Interviewer: The target is a DUF982 domain-containing protein from Phyllobacteriaceae.

Target sequence: MDRLQFFSPVRVSLGSGHPVQEIDSVAEATVFLRNWPVGRRGPVYLCAVNCCAAAMNGQMSAEEVRKSFSSFARITGLLRDRAQSPISRDAYGGALPNRPASESQ

Starting minibinder: RRRLRRRLRRLMRILRIPRRRRRRILRLFRETDALRDVEALLRELERAAAEAGPGRRPPPEQREAMADMILFFLAPLVRRERRRRRRR

Co-folded model of the target and the binder:
Amino acid sequence: MDRLQFFSPVRVSLGSGHPVQEIDSVAEATVFLRNWPVGRRGPVYLCAVNCCAAAMNGQMSAEEVRKSFSSFARITGLLRDRAQSPISRDAYGGALPNRPASESQ
Amino acid sequence: RRRLRRRLRRLMRILRIPRRRRRRILRLFRETDALRDVEALLRELERAAAEAGPGRRPPPEQREAMADMILFFLAPLVRRERRRRRRR
């Protein structure tokens, strides 16, 4: 049922060398969170899990979950948007990582 | 309890959270009994905000994400507590 589908994907990666995953739904976000390392399951993680559960119980919309999951990913440093913050060393203003030797804030 | 509220207000100032959202967050904080959970959240967010460096703020996108997370964390706790009270 499409009510748990996100309007746009959240792009995340577990780290350098890991593939970027596109999370398109509450179900996919739940799977991602179930694989999250046990030692890194703090309050922000728990909040994302609770939002997913609320949506599955009909108490939260899929877009609210997308926002909470995106917030979790940004706070924990997983977000791999094509347009990253200018202060990130991994990307500077571009959609592609094509300037590995560039310096910036 | 008063110390935790002061920490929350200070964090919200660092994050530049708009006045309307700050009022909503403080209202939710006053209504919840889950103070240990709120303190744990504040520790995580304070640590993340400190990565911007002394006297600096996190980037706008991260500030917005942290503000959203505070609301996503608090609102369900308060709704569950209100629902329990009404069933009596």
């Amino acid at each position: 049922m499409d009510r748990l589908q996100f309007f746009s994907p959240v792009r995340v990666s577990l780290g350098s060398g890991h593939p970027v995953q596109e999370i398109d739904s509450v179900a996919e976000a739940t799977v991602f969170l179930r694989n999250w390392p046990v030692g890194r399951r703090g309050p922000v993680y728990l909040c994302a899990v609770n939002c997913c559960a609320a949506a599955m119980n009909g108490q939260m919309s899929a877009e609210e979950v997308r926002k909470s999951f995106s917030s979790f990913a940004r706070i924990t440093g997983l977000l791999r948007d094509r347009a990253q913050s200018p202060i990130s060393r991994d990307a500077y203003g571009g959609a592609l990582p094509n300037r590995p030797a560039s310096e910036s804030q | 309890r008063r110390r935790l509220r002061r920490r929350l207000r200070r964090l919200m100032r660092i994050l530049r959270i708009p006045r309307r959202r700050r009022r909503r967050i403080l209202r939710l904080f006053r209504e919840t009994d889950a103070l240990r959970d709120v303190e744990a959240l504040l520790r995580e967010l304070e640590r993340a905000a400190a990565e911007a460096g002394p006297g600096r703020r996190p980037p706008p996108e991260q500030r917005e994400a942290m503000a959203d997370m505070i609301l996503f964390f608090l609102a369900p706790l308060v709704r569950r507590e209100r629902r329990r009270r009404r069933r009596r």

Designer: Every structure and outcome here is a computed prediction, not a measurement.

Interviewer: The first mutant changes the binder's A to V at position 48, F to I at 72 and R to V at 83. Would swapping the starting design for it improve predicted binding?

Designer: No, it's a lateral change. V48 sits more snugly against target I75 than alanine does. The smaller I72 still meets target K67 and S68, but trades C51 for C47, so this patch may accept more than one hydrophobic shape. The starting design remains the current lead.

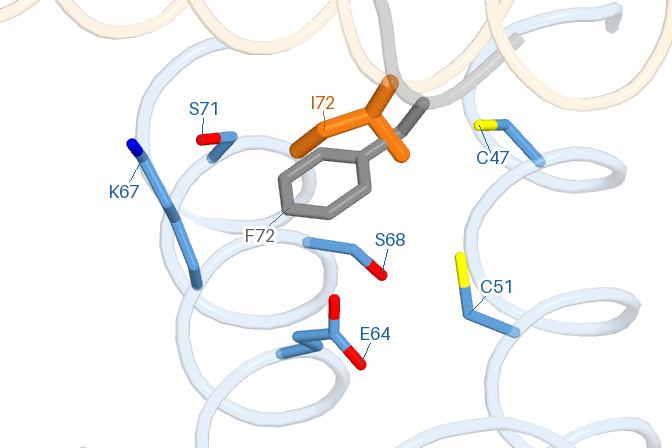
F to I at position 72, with the old side chain gray, the new one orange, and target residues including C47, C51, K67 and S68 blue. Dashes in these pictures mark polar contacts in a single prediction; some don't hold up in repeat predictions, and the text doesn't count them.

Interviewer: Is P to A at position 59, with E to I at 61, a predicted improvement or a regression?

Designer: Neither; it performs on par. Loop position 59 has no lasting target contact either way. I61, in binder helix 4, rests against target R74 as the glutamate does, suggesting that the negative charge is dispensable. Neither mutation is kept.

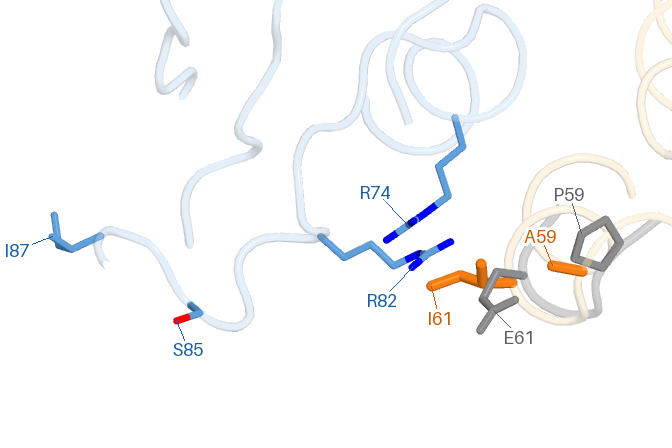
E to I at position 61 and P to A at 59, with target R74, R82, S85 and I87.

Interviewer: Is the target expected to be bound less tightly after E to Y at position 44 and F to R at 72?

Designer: Yes, far less tightly, so both are dropped. In binder helix 3, Y44 touches target V44 and I75 but loses the glutamate's hydrogen bond to the V44 backbone. R72 keeps target S68 while losing C51 and K67, and binder F73 leaves target C47. The missing bond, the charge replacing a nonpolar ring, or both could be responsible.

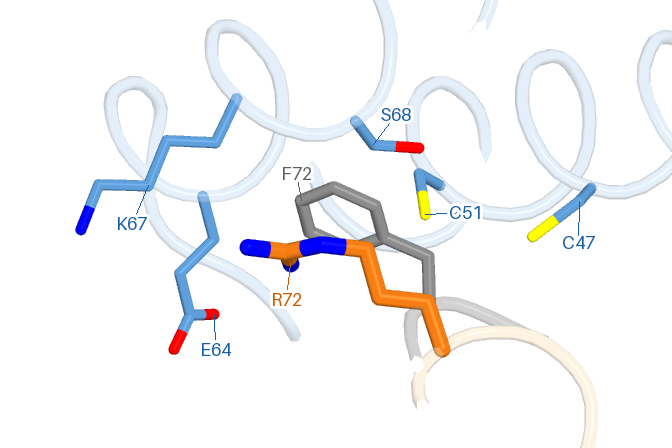
F to R at position 72, with target C47, C51, E64, K67 and S68.

Interviewer: Would A to E at position 40 and M to I at 69 give a better predicted binder?

Designer: No, it's a sideways move, and the current lead stays. Position 40 only grazes target P43 either way. The shorter, branched I69 retains methionine's contacts with target V44, C47, S71 and I75, losing only F72. That seems enough to cover this largely hydrophobic patch.

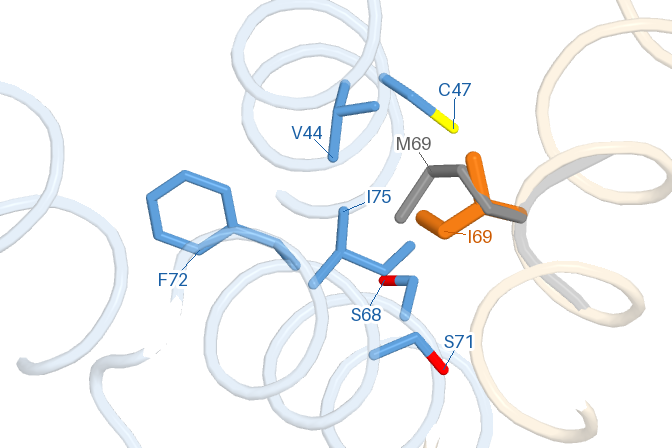
M to I at position 69, with target V44, C47, S71, F72 and I75.

Interviewer: Does modelled binding improve or regress when M to I at position 69 comes with D to T at 68?

Designer: Neither; it holds level, and neither is adopted. I69 again loses target F72. T68 gives up aspartate's salt bridge to target K67, but still touches that residue and adds S71, which may compensate.

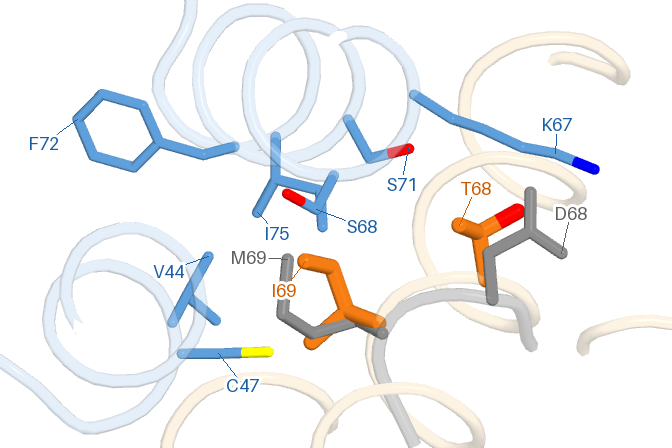
M to I at position 69 and D to T at 68, with target V44, C47, K67, S71 and I75.

Interviewer: Does the predicted grip loosen after M to W at position 66?

Designer: Yes, it loosens, so methionine stays. Both side chains lie against target I75, and the contacts don't explain the loss. The bulky ring gains no new partner here.

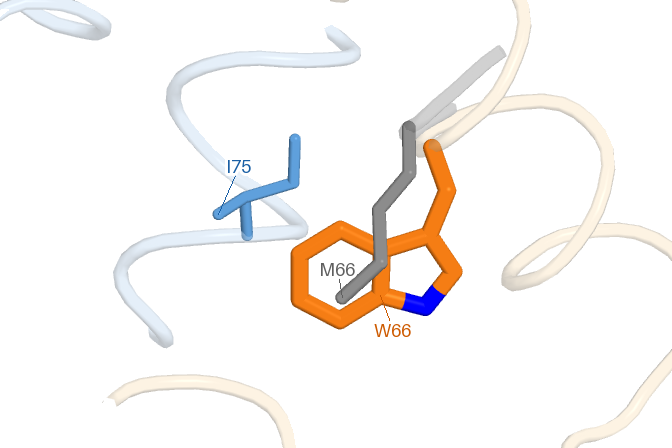
M to W at position 66, with target I75.

Interviewer: Would trading the current lead for I to A at position 17 and E to P at 61 help computed binding?

Designer: No, it's an even trade, and both are left behind. Loop position 17 makes no steady target contact before or after. P61 still meets target R74; proline often disrupts helices, but may be tolerated this near the start of one.

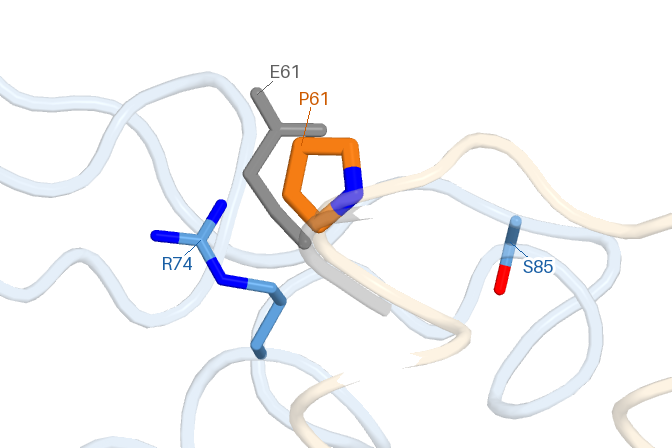
E to P at position 61, with target R74 and S85.

Interviewer: Take L to R at position 41, L to S at 45 and D to K at 68. Is that a predicted gain or loss?

Designer: A large loss, with no reliable bound arrangement, so all are discarded. In the current lead, L41 touches target P43, L45 touches target I75, and D68 pairs with target K67. Making the leucines polar plausibly removes hydrophobic cover, and the new lysine could repel K67, but these effects can't be separated.

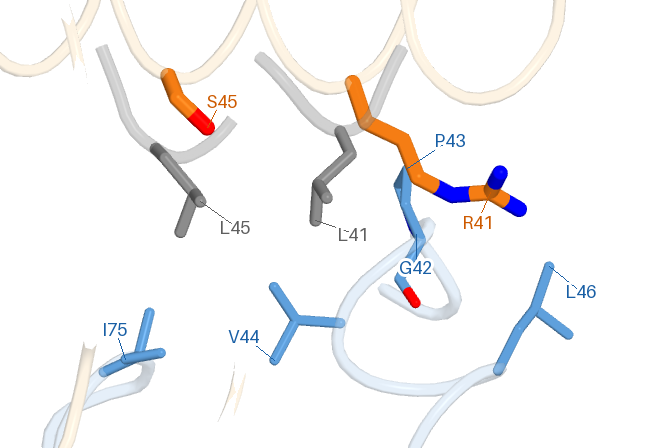
L to R at position 41 and L to S at 45, laid onto the earlier pose, with target P43, V44 and I75.

Interviewer: Should we expect weaker binding after M to I at position 69, F to Y at 73 and A to R at 75?

Designer: No, the prediction is tighter, and this becomes the current lead. I69 loses target F72 as before, while Y73 keeps the ring contacts with target P43 and C47. R75 brushes target M60 and E64, where alanine has no steady contact. Attraction to that glutamate may help, though no single mutation can take the credit.

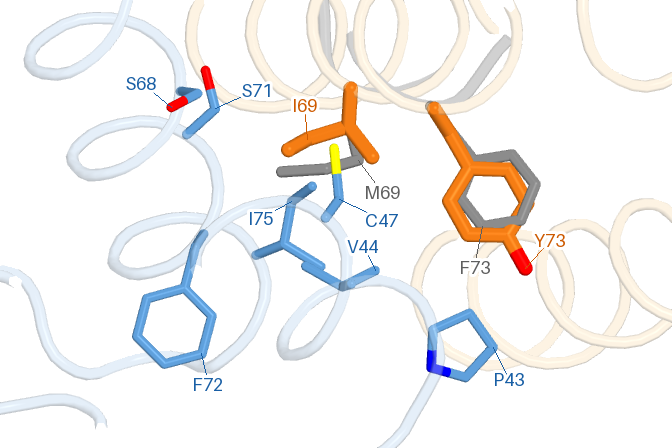
M to I at position 69 and F to Y at 73, with target P43, V44, C47, S71 and I75.

Interviewer: Would switching to A to P at position 40, L to E at 45 and A to K at 65 improve modelled binding?

Designer: No, it's a severe setback, with no trustworthy pose, and none is kept. Proline could distort binder helix 3, and E45 puts a charge where leucine meets target I75. Lysine may crowd the space that A65 occupies against target S71, R74 and I75. Any of these could contribute.

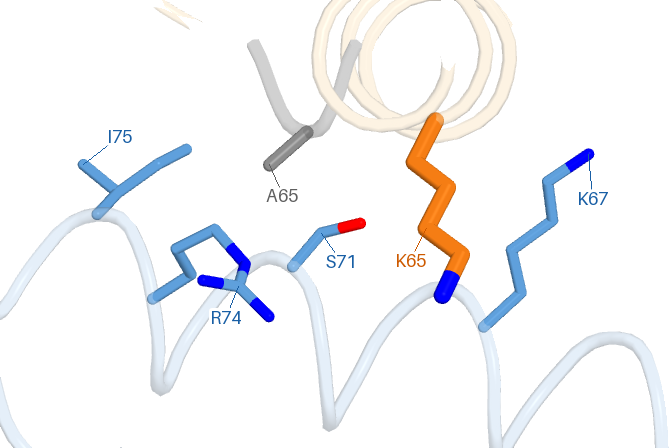
A to K at position 65, laid onto the earlier pose, with target K67, S71, R74 and I75.

Interviewer: For predicted binding, is P to N at position 76 an improvement or a regression?

Designer: An improvement, making it the current lead. N76 meets target N50, whereas proline has no steady partner. Binder D68 also gains a hydrogen bond to target S71, although binder L45 loses target I75. A polar amide plausibly suits N50, and removing proline may regularize helix 4.

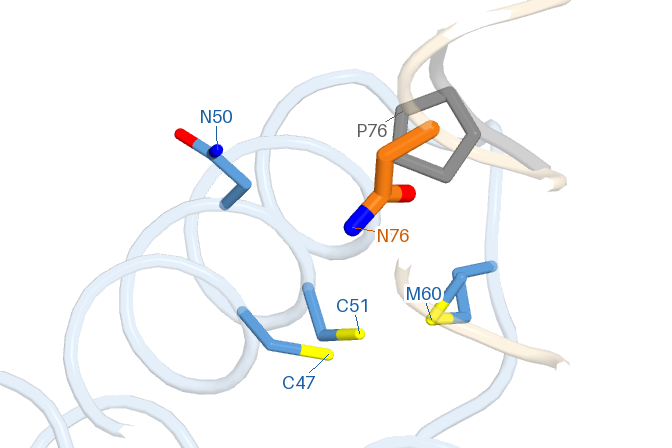
P to N at position 76, with the old binder laid onto the new pose beside target C47, N50, C51 and M60.

Interviewer: Is the target predicted to be held less tightly after A to F at position 40, M to W at 66 and R to Q at 79?

Designer: No, about equally tightly, so the current lead stands. F40 expands a faint touch on target P43 to cover G42, P43 and L46, and W66 reaches target V44 as well as I75. However, binder E44 loses its contact and hydrogen bond with target V44, and Q79 gives up light contacts with target A54, Q59 and M60. Gains and losses may cancel.

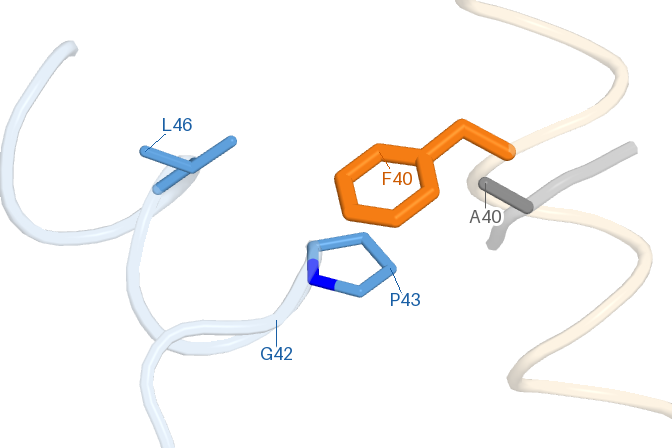
A to F at position 40, with target G42, P43 and L46.

Interviewer: Would E to G at position 61 improve on the current lead's computed binding?

Designer: No, it's a lateral step and isn't adopted. Glycine only skims target R74, again suggesting that the glutamate's closer contact contributes little.

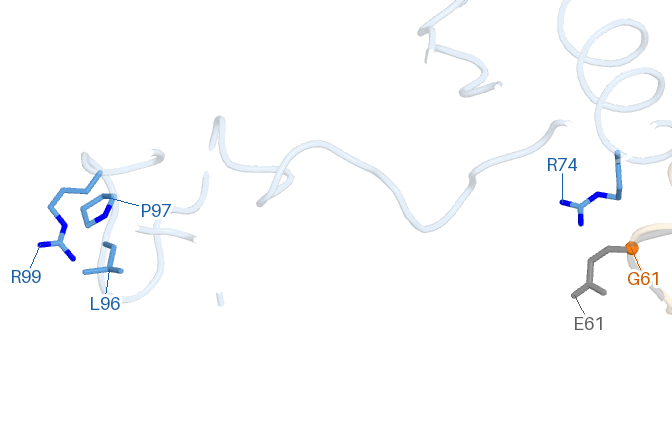
E to G at position 61, with target R74, L96, P97 and R99.

Interviewer: Is predicted binding better or worse with R to A at position 47, Q to L at 62 and D to T at 68?

Designer: Neither; it's comparable, and none carries forward. Binder position 47 stays off the interface. L62 firms up glutamine's slight contacts with target R74 and I75, and binder L45 regains I75. T68 touches target K67 and S71 but lacks the hydrogen bond to S71, perhaps offsetting those gains.

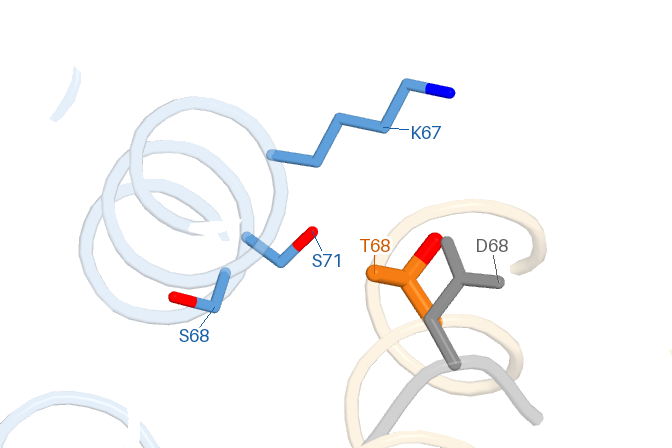
D to T at position 68, with target K67, S68 and S71.

Interviewer: Does modelled binding weaken after Q to D at position 62 and R to S at 79?

Designer: No, it's much the same, and the current lead stays. D62 forms a salt bridge with target R74 and touches L78, while S79 loses arginine's glancing contacts around target Q59. A new charge pair evidently doesn't guarantee a net gain.

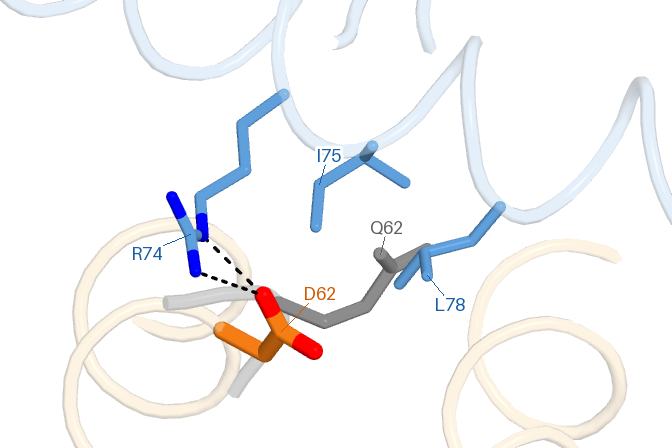
Q to D at position 62, with target R74, I75 and L78.

Interviewer: Would a mutant with E to Y at position 51, E to L at 61 and Q to V at 62 be a predicted upgrade?

Designer: No, it comes out level and is set aside. Binder position 51 doesn't engage the target either way. L61 preserves the contact with target R74, and V62 leans on it more than glutamine does, so nonpolar groups seem acceptable there without adding much.

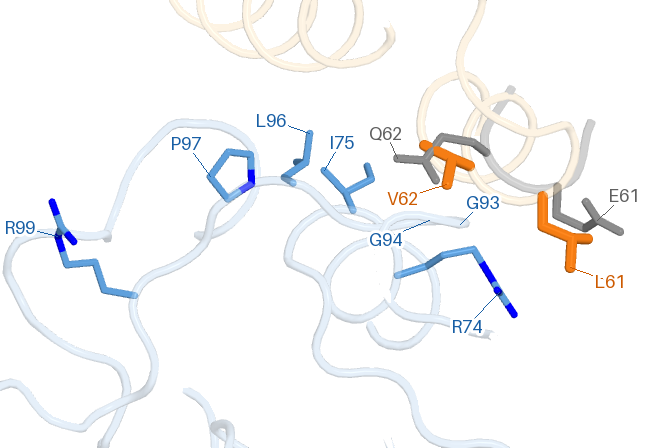
E to L at position 61 and Q to V at 62, with target residues including R74 and I75.

Interviewer: Do R to M at position 1 and E to G at 61 advance predicted binding or set it back?

Designer: They advance it, and this becomes the current lead. Position 1 has no steady target contact either way, and G61 exchanges firm contact with target R74 for light touches on R74 and E103. Glycine alone performs on par, which points to position 1 or the combination, but the contacts don't explain the gain.

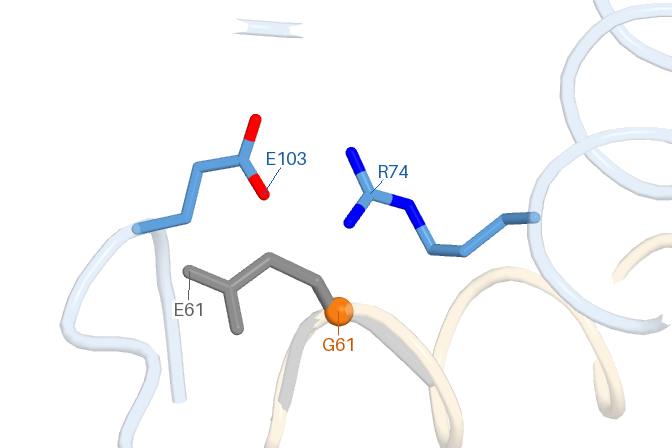
E to G at position 61, with the old binder laid onto the new pose beside target R74 and E103.

Interviewer: Is a looser hold expected after A to I at position 40 and R to S at 83?

Designer: No, the predicted hold is similar, and neither is kept. I40 sits closer against target P43 than alanine does, but S83 loses arginine's hydrogen bond to target Q59, and binder E44 loses its bond to the target V44 backbone. Extra hydrophobic contact may balance the polar losses.

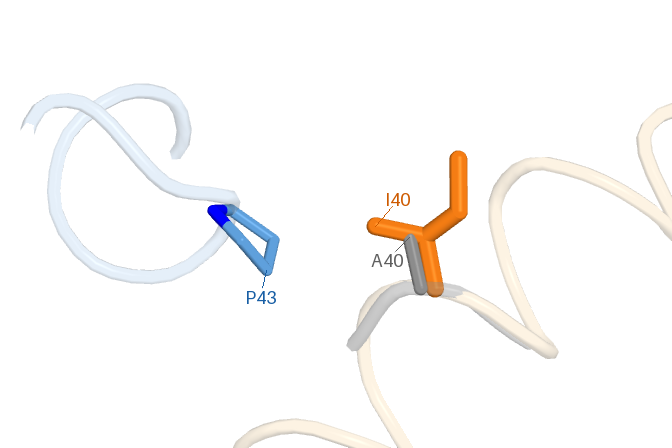
A to I at position 40, with target P43.

Interviewer: Which design is best overall?

Designer: The one carrying R to M at position 1, E to G at 61, M to I at 69, F to Y at 73, A to R at 75 and P to N at 76. It is predicted to bind far better than the start, with a confidently modelled interface.

Its sequence: MRRLRRRLRRLMRILRIPRRRRRRILRLFRETDALRDVEALLRELERAAAEAGPGRRPPPGQREAMADIILFYLRNLVRRERRRRRRR

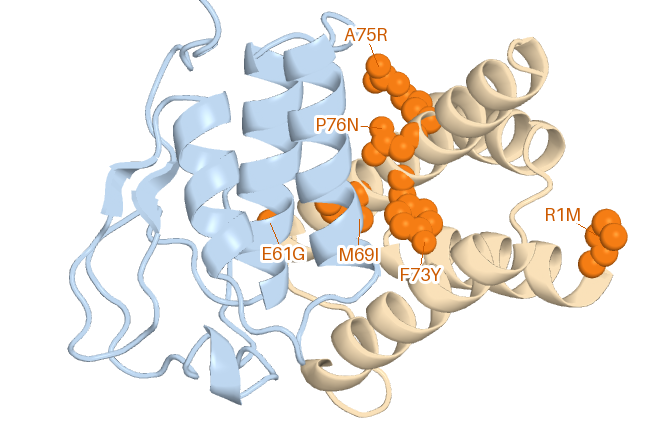
The whole final complex, with the target pale blue, the binder pale orange and side chains that differ from the start as orange spheres.

Interviewer: What does this target want from a binder?

Designer: The predictions favor a hydrophobic center on binder helix 4: isoleucine or methionine at 69 against target V44, C47 and I75, phenylalanine or isoleucine at 72 beside target K67 and S68, and an aromatic ring at 73 over target P43 and C47. The best design also keeps a small A65 and a flexible M66 against target I75. From helix 3, L41 covers target P43 and E44 hydrogen-bonds to the target V44 backbone.

Around that center they favor polar partners, most clearly binder N76 at target N50. The best design also pairs binder R75 with target E64, D68 with target S71, and R79 and R83 with target Q59. Binder positions 61 and 62 accept varied side chains.

The predictions argue against tryptophan at 66 on its own. They also disfavor combinations that make binder L41 or L45 polar, put proline at 40 or lysine at 65 or 68, or pair tyrosine at 44 with arginine at 72, although each mutation's share of those losses is unresolved.